# Shaping a nanobody against an ANR family regulator

The target is an ANR family transcriptional regulator from Enterobacterales. Its site is mostly helical, with nonpolar side chains among polar and charged ones.

Target sequence: MDKYHQFARIAVKAECDECYLTALQFWQKSIKTKEGYLHREWVNKRIEMCKNKIARKQKNSYQFYAK

Starting nanobody: EVQLVESGGGLVQAGGSLRLSCAASGFTFRLSLMDWYRQAPGKQRVVVASISVLGQTFYSNSVKGRFTISRDNAKNTVYLQMNSLKPEDTAVYYCAADDYNFRIQVTEYWGQGTQVTVSS

Modelled complex:
């Protein structure tokens, strides 16, 4: 399994666990790989979704750092 | 000023162990993704392990099962425990940080590296 797919699997699992900062961090690593460039449209959509989820929780900073 | 200072490198026989440390300052360590990279002579720098804000880890296939990344947010330090070392692990090891500002913007910082040499 190449590095893109390894990072993406971690990011997807983190999304399923609602750990959106972790998901964002691994999506951002995935897009930096050669293979990640080929999937950039999809990955950018995941990144934006994670950012939106994080932004909605921004007023509750305790909960943000716990998830 | 951001600083990442690696330590714990050295010469070790194959099968041995080393523990690398990276002391961080100048950014919000507890919100960062921390990495260990390595660069063998004549090769490109490659990621070895990563640890996210909540402790989710990544390991490259070449080190999975042998290396363990961990973080201590109270000490602003990330560690790499390297067991069952092989000559192929010989490289300069770099600590890196993806600093998270206001949750979204990422700034990448690099340490100066520490040499690990594994003899046969």
């Amino acid at each position: 399994m190449d590095k893109y797919h390894q990072f993406a699997r971690i990011a997807v699992k983190a999304e399923c666990d609602e750990c959106y900062l972790t998901a964002l961090q691994f999506w951002q690593k995935s897009i930096k790989t050669k293979e990640g460039y080929l999937h950039r449209e999809w990955v950018n959509k995941r990144i934006e979704m994670c950012k939106n989820k994080i932004a909605r929780k921004q007023k509750n900073s305790y909960q943000f750092y716990a998830k | 000023e951001v600083q990442l200072v690696e330590s714990g490198g050295g010469l070790v026989q194959a099968g041995g162990s080393l523990r690398l440390s990276c002391a961080a300052s100048g950014f919000t360590f507890r919100l960062s993704l921390m990495d260990w990279y390595r660069q063998a002579p004549g090769k490109q720098r490659v990621v070895v392990a990563s640890i996210s804000v909540l402790g989710q880890t990544f390991y490259s296939n070449s080190v999975k099962g042998r290396f363990t990344i961990s973080r201590d947010n109270a000490k602003n330090t990330v560690y790499l425990q390297m067991n069952s070392l092989k000559p192929e692990d010989t490289a300069v090891y770099y600590c890196a940080a993806d600093d998270y500002n206001f949750r979204i913007q990422v700034t990448e910082y690099w340490g100066q590296g520490t040499q690990v040499t594994v003899s046969s």

All structures and outcomes here are computed, and none has been tested by experiment. Numbering runs sequentially along each chain, without an antibody scheme.

At the start, binder L33, S50, S52, Q56 and F58 gather around target F26, while binder D35 and Y37 make polar bonds to target K29. Each design alters the binding loops (CDR1, CDR2 or CDR3) and is compared with the parent, the best design so far.

## Q105D

What does a new negative charge in CDR3 do?

Prediction: Q105D binds more weakly and is dropped. Binder Q105 has no lasting contact to lose, and the variant cannot be placed reliably, so the contacts leave this unexplained.

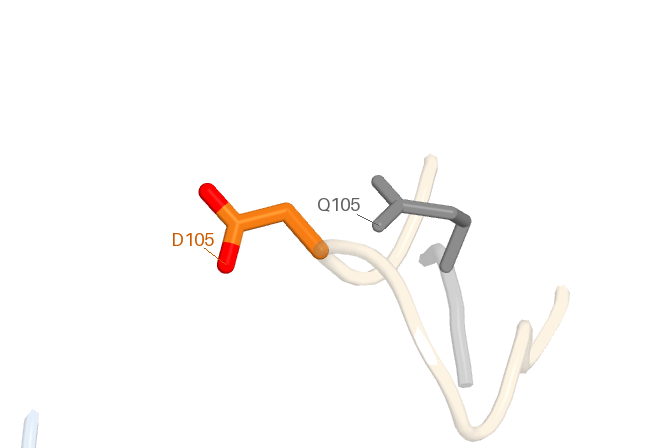
Q105D overlaid on the parent's pose, old side chain gray and new orange; target residues, blue elsewhere, are too distant to draw. Here and below, any dashes link polar atoms that lie close in one sampled model; a bond that most other predictions lack is treated as absent in the text.

## D98P and Y100W

How does CDR3 take a proline and a larger ring?

Prediction: D98P with Y100W weakens binding, so the parent stays. Binder D98 grazes target K29 and K32, and binder Y100 rests on target L21 and L24. The new arrangement is uncertain; either proline's rigidity or tryptophan's bulk could be responsible.

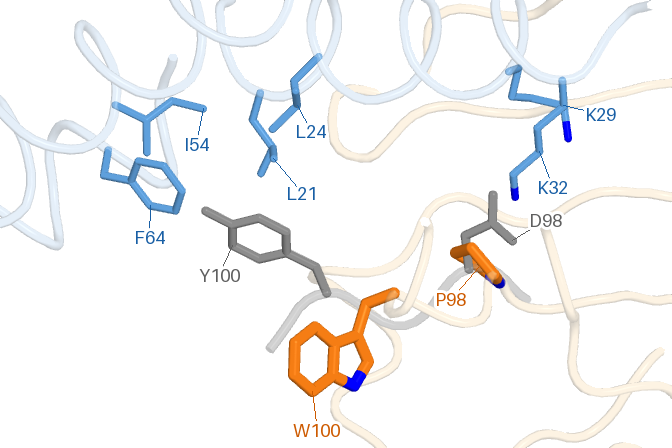
D98P and Y100W overlaid on the parent's pose, with target L21, L24, K29 and K32.

## L33Q and Q56Y

What if CDR1 gains an amide and CDR2 a ring?

Prediction: L33Q with Q56Y binds more weakly and is set aside. Binder L33 lies against target Q25, F26 and K29, and binder Q56 against target I10, T22 and F26. No dependable pose emerges. Losing leucine's nonpolar cover may hurt, but the changes cannot be separated.

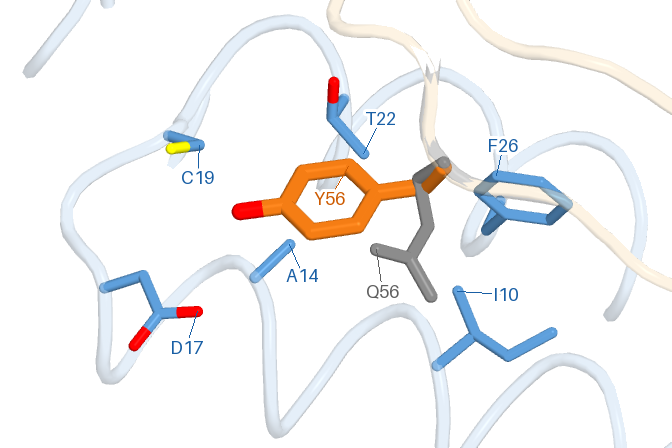
Q56Y overlaid on the parent's pose, with target I10, D17, T22 and F26.

## S32A and I104R

What follows from removing a CDR1 hydroxyl and adding a CDR3 charge?

Prediction: Binding is weaker with S32A and I104R, and neither is kept. Binder S32 only brushes target Q25, while binder I104 leans on target K51. Arginine might repel that lysine, though the paired changes and an uncertain pose leave this open.

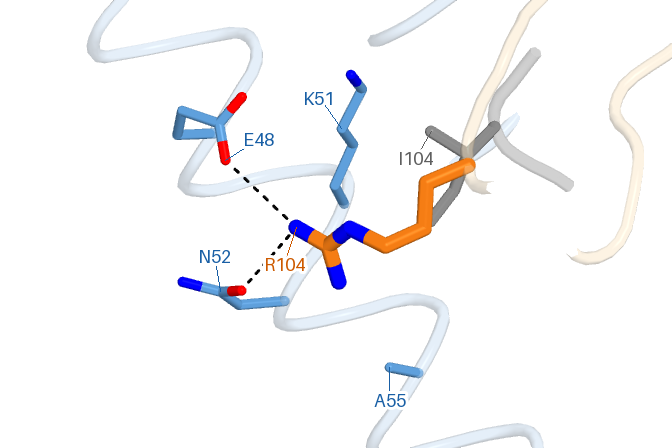
I104R with target E48, K51, N52 and A55.

## L54D

How does aspartate compare with leucine in CDR2?

Prediction: L54D binds more tightly and becomes the parent. Binder L54 touches only target C19. Aspartate keeps that contact, adds packing against target T22 and makes two hydrogen bonds to it, one involving backbone. Elsewhere, binder F102 meets target Q58. A short hydrogen-bond acceptor probably suits the threonine better than a hydrocarbon side chain does.

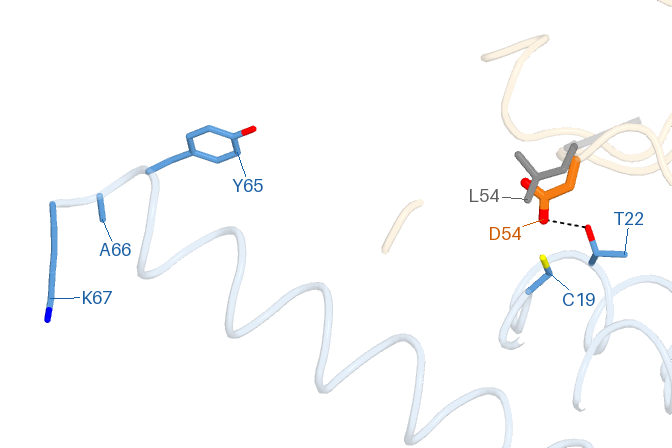
L54D with target C19, T22 and Y65.

## L31V and Y100K

What about a shorter CDR1 side chain and a lysine in CDR3?

Prediction: L31V with Y100K binds much more weakly, and the parent stands. Binder L31 has a backbone hydrogen bond to target Q25, and binder Y100 covers target L21, L24 and Q28. The variant's placement is unclear. Lysine may cover leucines poorly, or branched valine may disturb the backbone.

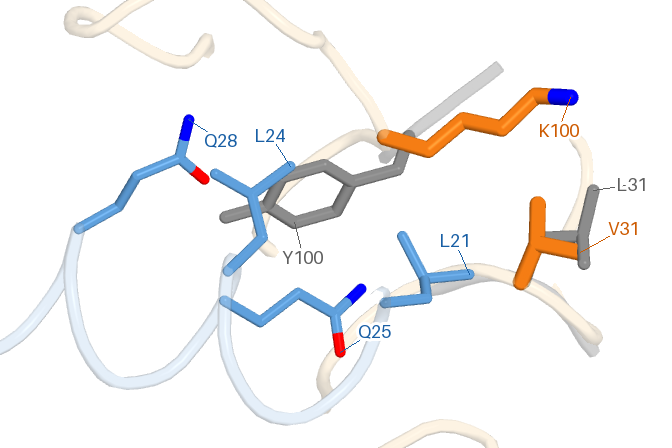
L31V and Y100K with target L21, L24, Q25 and Q28.

## L33Y and S52T

What happens when side chains grow in both CDR1 and CDR2?

Prediction: L33Y with S52T weakens binding greatly and is discarded. Both original residues touch target F26, and binder S52 also hydrogen-bonds to target T22. Crowding is plausible, but there is no trustworthy new structure to show it.

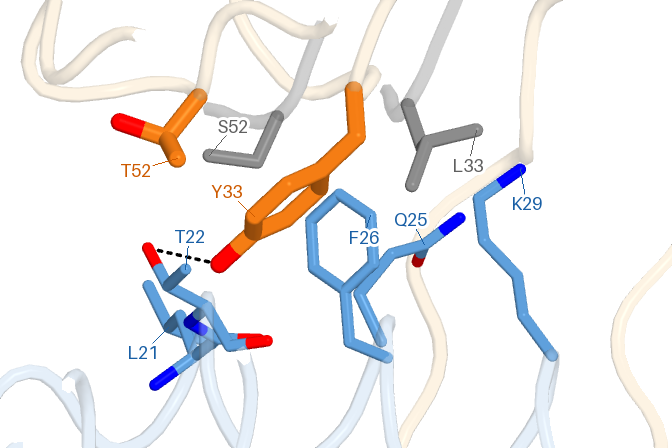
L33Y and S52T with target T22, Q25, F26 and K29.

## D54V

How does valine fare in place of the CDR2 aspartate?

Prediction: D54V binds much more weakly, so binder D54 stays. Valine's side chain cannot reproduce aspartate's hydrogen bonding to target T22, and no clear pose forms. Leucine lacks that ability too, so valine's branching near the backbone may be an added cost.

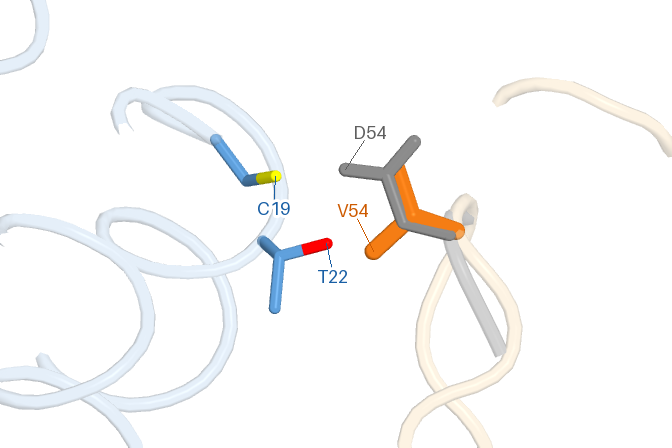
D54V overlaid on the parent's pose, with target C19 and T22.

## Q56S

Does length matter at this polar CDR2 position?

Prediction: Q56S binds more weakly and is not kept. Glutamine lies against target I10, T22 and F26, which serine scarcely reaches. Binder D54 also loses its contact with target C19 and its backbone hydrogen bond to target T22. The longer side chain seems to help seat the loop.

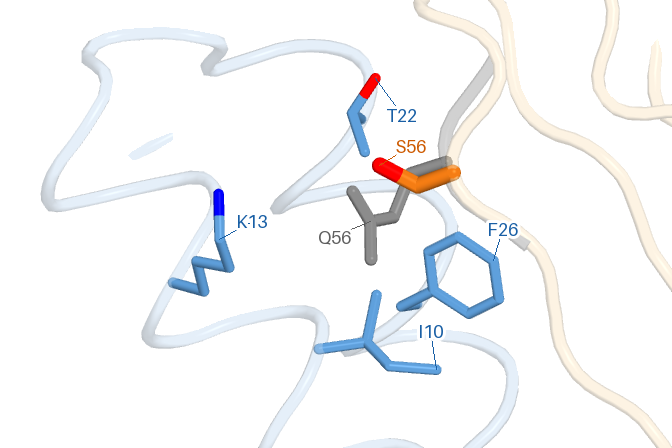
Q56S with target I10, K13, T22 and F26.

## T57V

What if the next residue trades a hydroxyl for a methyl?

Prediction: T57V leaves binding about the same, and the parent is retained. Threonine skims target I10 and F26; valine skims only I10. Binder Q56 loses its packing against those two residues at no evident cost. Position 57 appears peripheral.

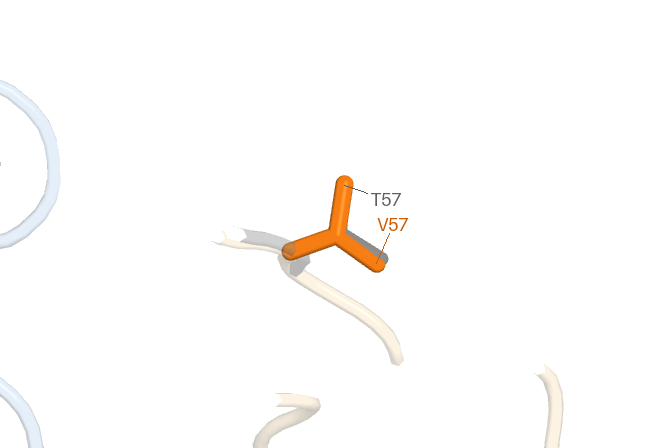
T57V, with no target residue near enough to draw.

## S52A and D98G

What comes of trimming polar groups from CDR2 and CDR3?

Prediction: S52A with D98G binds more weakly and is dropped. Alanine still touches target T22 and F26 but lacks serine's hydrogen bond to T22, and glycine gives up a faint contact with target K29. Target T22 also loses its backbone hydrogen bond with binder D54 and its packing with binder Q56. That loosened network may explain the result, though glycine's flexibility could contribute.

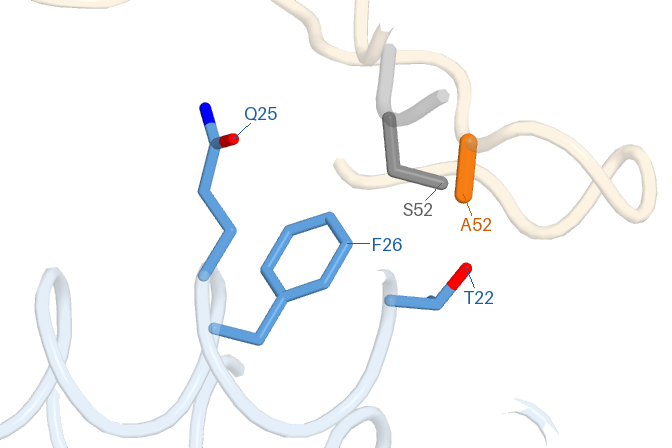
S52A with target T22, Q25 and F26.

## D98E

What does a longer acid in CDR3 do?

Prediction: With D98E, binding is essentially unchanged, and the parent stays. Aspartate only grazes target K29, whereas glutamate forms a salt bridge with it. The cost of shedding water and ordering a longer side chain may cancel the attraction.

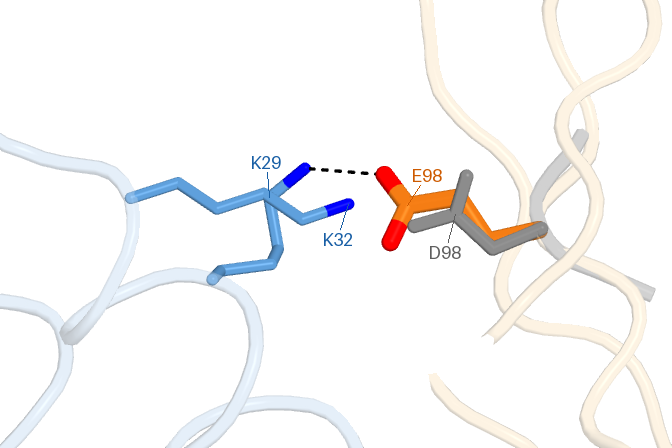
D98E with target K29 and K32.

## D54E and I104G

And a longer acid in CDR2, paired with a CDR3 glycine?

Prediction: D54E with I104G binds far more weakly and is set aside. The variant has no reliable pose. Glutamate may overshoot aspartate's fit at target C19 and T22, while glycine removes the side chain resting on target K51. Either could matter.

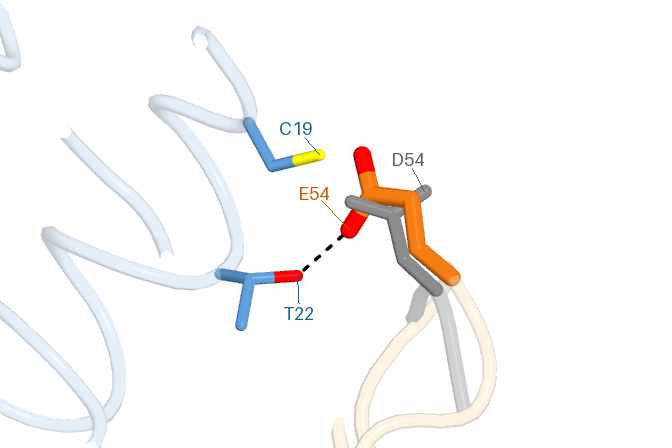
D54E with target C19 and T22.

## S52R

How does arginine compare with this CDR2 serine?

Prediction: Binding is much weaker with S52R, so serine remains. Binder S52 fits against target T22 and F26, hydrogen-bonding to the former. A long, charged side chain probably lacks room there, although the variant's position is unresolved.

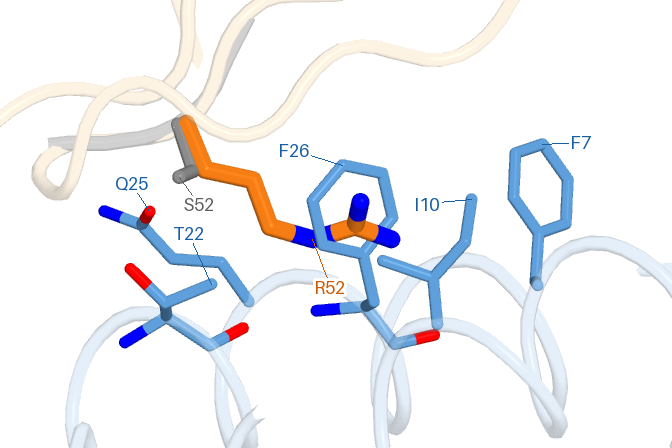
S52R overlaid on the parent's pose, with target I10, T22, Q25 and F26.

## F102L

Does this CDR3 position need its ring?

Prediction: F102L binds about as tightly as the parent, which is kept. Phenylalanine touches target Q58, and leucine meets target I54 instead. Binder D98 gains a salt bridge to target K32, while binder D54 loses its backbone hydrogen bond to target T22. These shifts may offset one another.

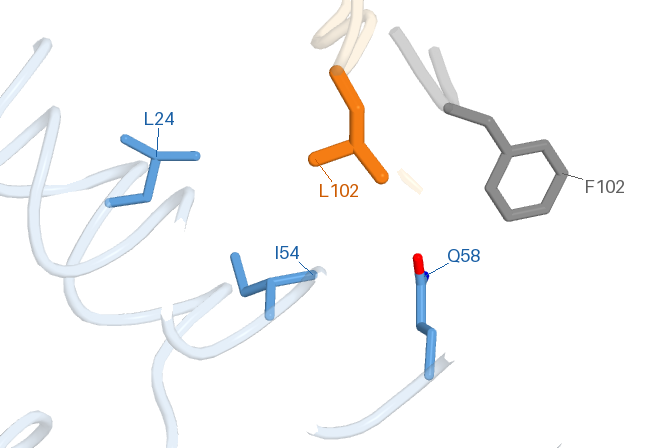
F102L with target L24, I54 and Q58, the parent overlaid on the new pose.

## S50Y

What does a ring do at the start of CDR2?

Prediction: S50Y binds much more weakly and is discarded. Little S50 on the binder already touches target F26, so tyrosine likely crowds it. No convincing pose is available to confirm this.

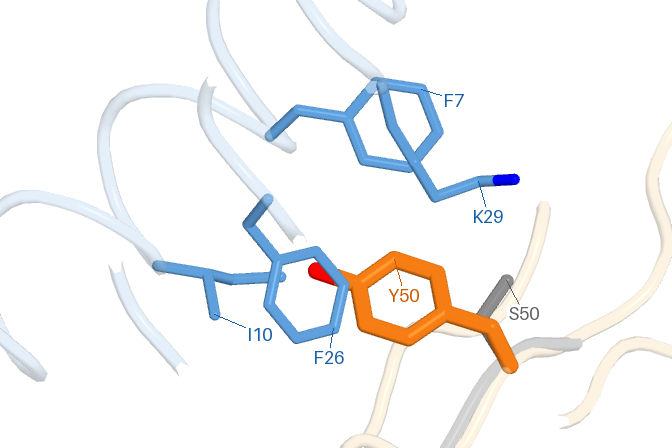
S50Y overlaid on the parent's pose, with target F7, I10, F26 and K29.

## D54T and F102L

What if a CDR2 threonine accompanies the CDR3 leucine?

Prediction: D54T with F102L weakens binding sharply, and the parent stands. The original residues touch target C19, T22 and Q58; the new contacts are uncertain. Since F102L alone is about neutral, suspicion falls on D54T. Threonine can hydrogen-bond, but it branches like valine and lacks aspartate's charge.

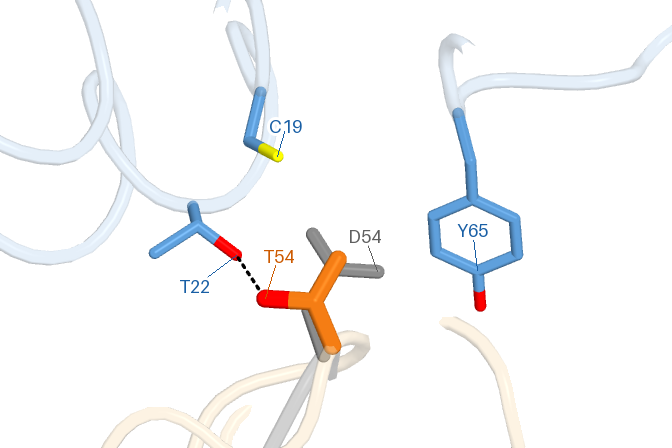
D54T with target C19, T22 and Y65.

## Q56Y and Q105D

How do a CDR2 tyrosine and a CDR3 aspartate fare together?

Prediction: Q56Y with Q105D binds much more tightly and becomes the parent. Tyrosine keeps glutamine's contacts with target I10 and T22, gives up F26, reaches A14 and C19, and hydrogen-bonds to D17. Binder position 105, previously without a stable partner, now brushes target K51.

The ring's broad face and polar tip offer the likelier explanation, but neither change is tested alone on this parent. Both appear earlier in designs predicted to bind more weakly, so context seems to matter.

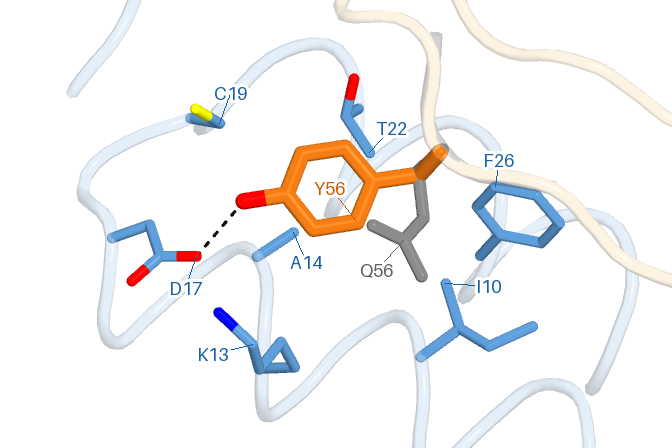
Q56Y with target I10, A14, D17, C19 and T22.

## L33Y and V53I

What does extra bulk in CDR1 and CDR2 do to this parent?

Prediction: L33Y with V53I binds much more weakly and is dropped. Tyrosine retains leucine's contacts with target Q25, F26 and K29. Isoleucine keeps target L21 and adds a backbone hydrogen bond to Q25, and binder Y56 gains target K13. However, binder Y37, V47 and S50 lose their contacts with target K29, K3 and F26, respectively. The bulk may shift the nanobody. L33Y features in both this loss and an earlier large one, but is never tested alone.

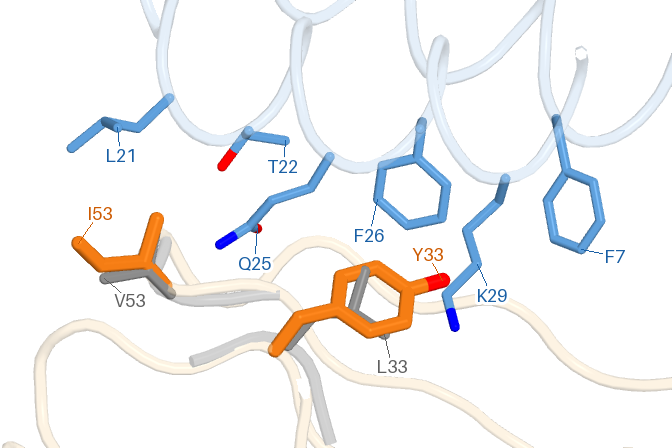
L33Y and V53I with target L21, Q25, F26 and K29.

## What does this target want from a binder?

The best design carries L54D, Q56Y and Q105D, and is predicted to bind much more tightly than the start, with a confidently modelled interface.

Its sequence: EVQLVESGGGLVQAGGSLRLSCAASGFTFRLSLMDWYRQAPGKQRVVVASISVDGYTFYSNSVKGRFTISRDNAKNTVYLQMNSLKPEDTAVYYCAADDYNFRIDVTEYWGQGTQVTVSS

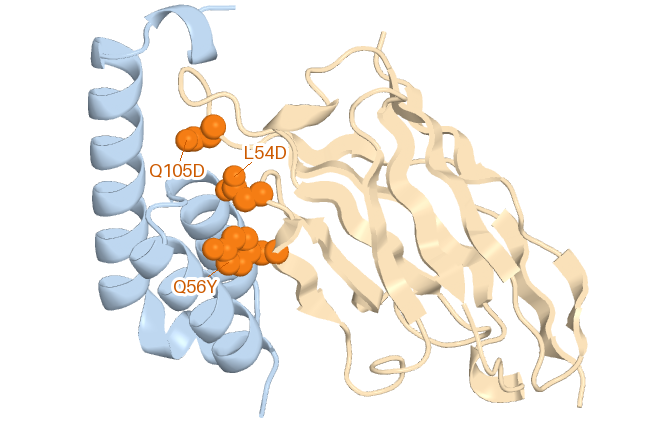
The whole complex, target pale blue and binder pale orange, with L54D, Q56Y and Q105D as orange spheres.

The predictions favor a closely fitted CDR2. Binder S52 and D54 supply short hydrogen-bonding side chains for target T22. Binder Y56 spreads a ring across target I10, A14 and C19 and offers a hydroxyl to D17. Around target F26, the favored binder has nonpolar L33, aromatic F58 and small S50.

Farther out, binder Y100 covers target L21 and L24. Acids meet the lysines: binder D35 and D98 pair with target K29, and binder E108 with target K32. Binder positions 57, 98 and 102 tolerate the conservative changes tried, and an extra salt bridge need not improve predicted affinity.

The predictions argue against bulk at binder positions 50 and 52, valine or probably threonine at 54, and shortening 56. With less certainty, because the evidence comes from paired changes, they also favor leaving binder L33, Y100 and I104 as they are.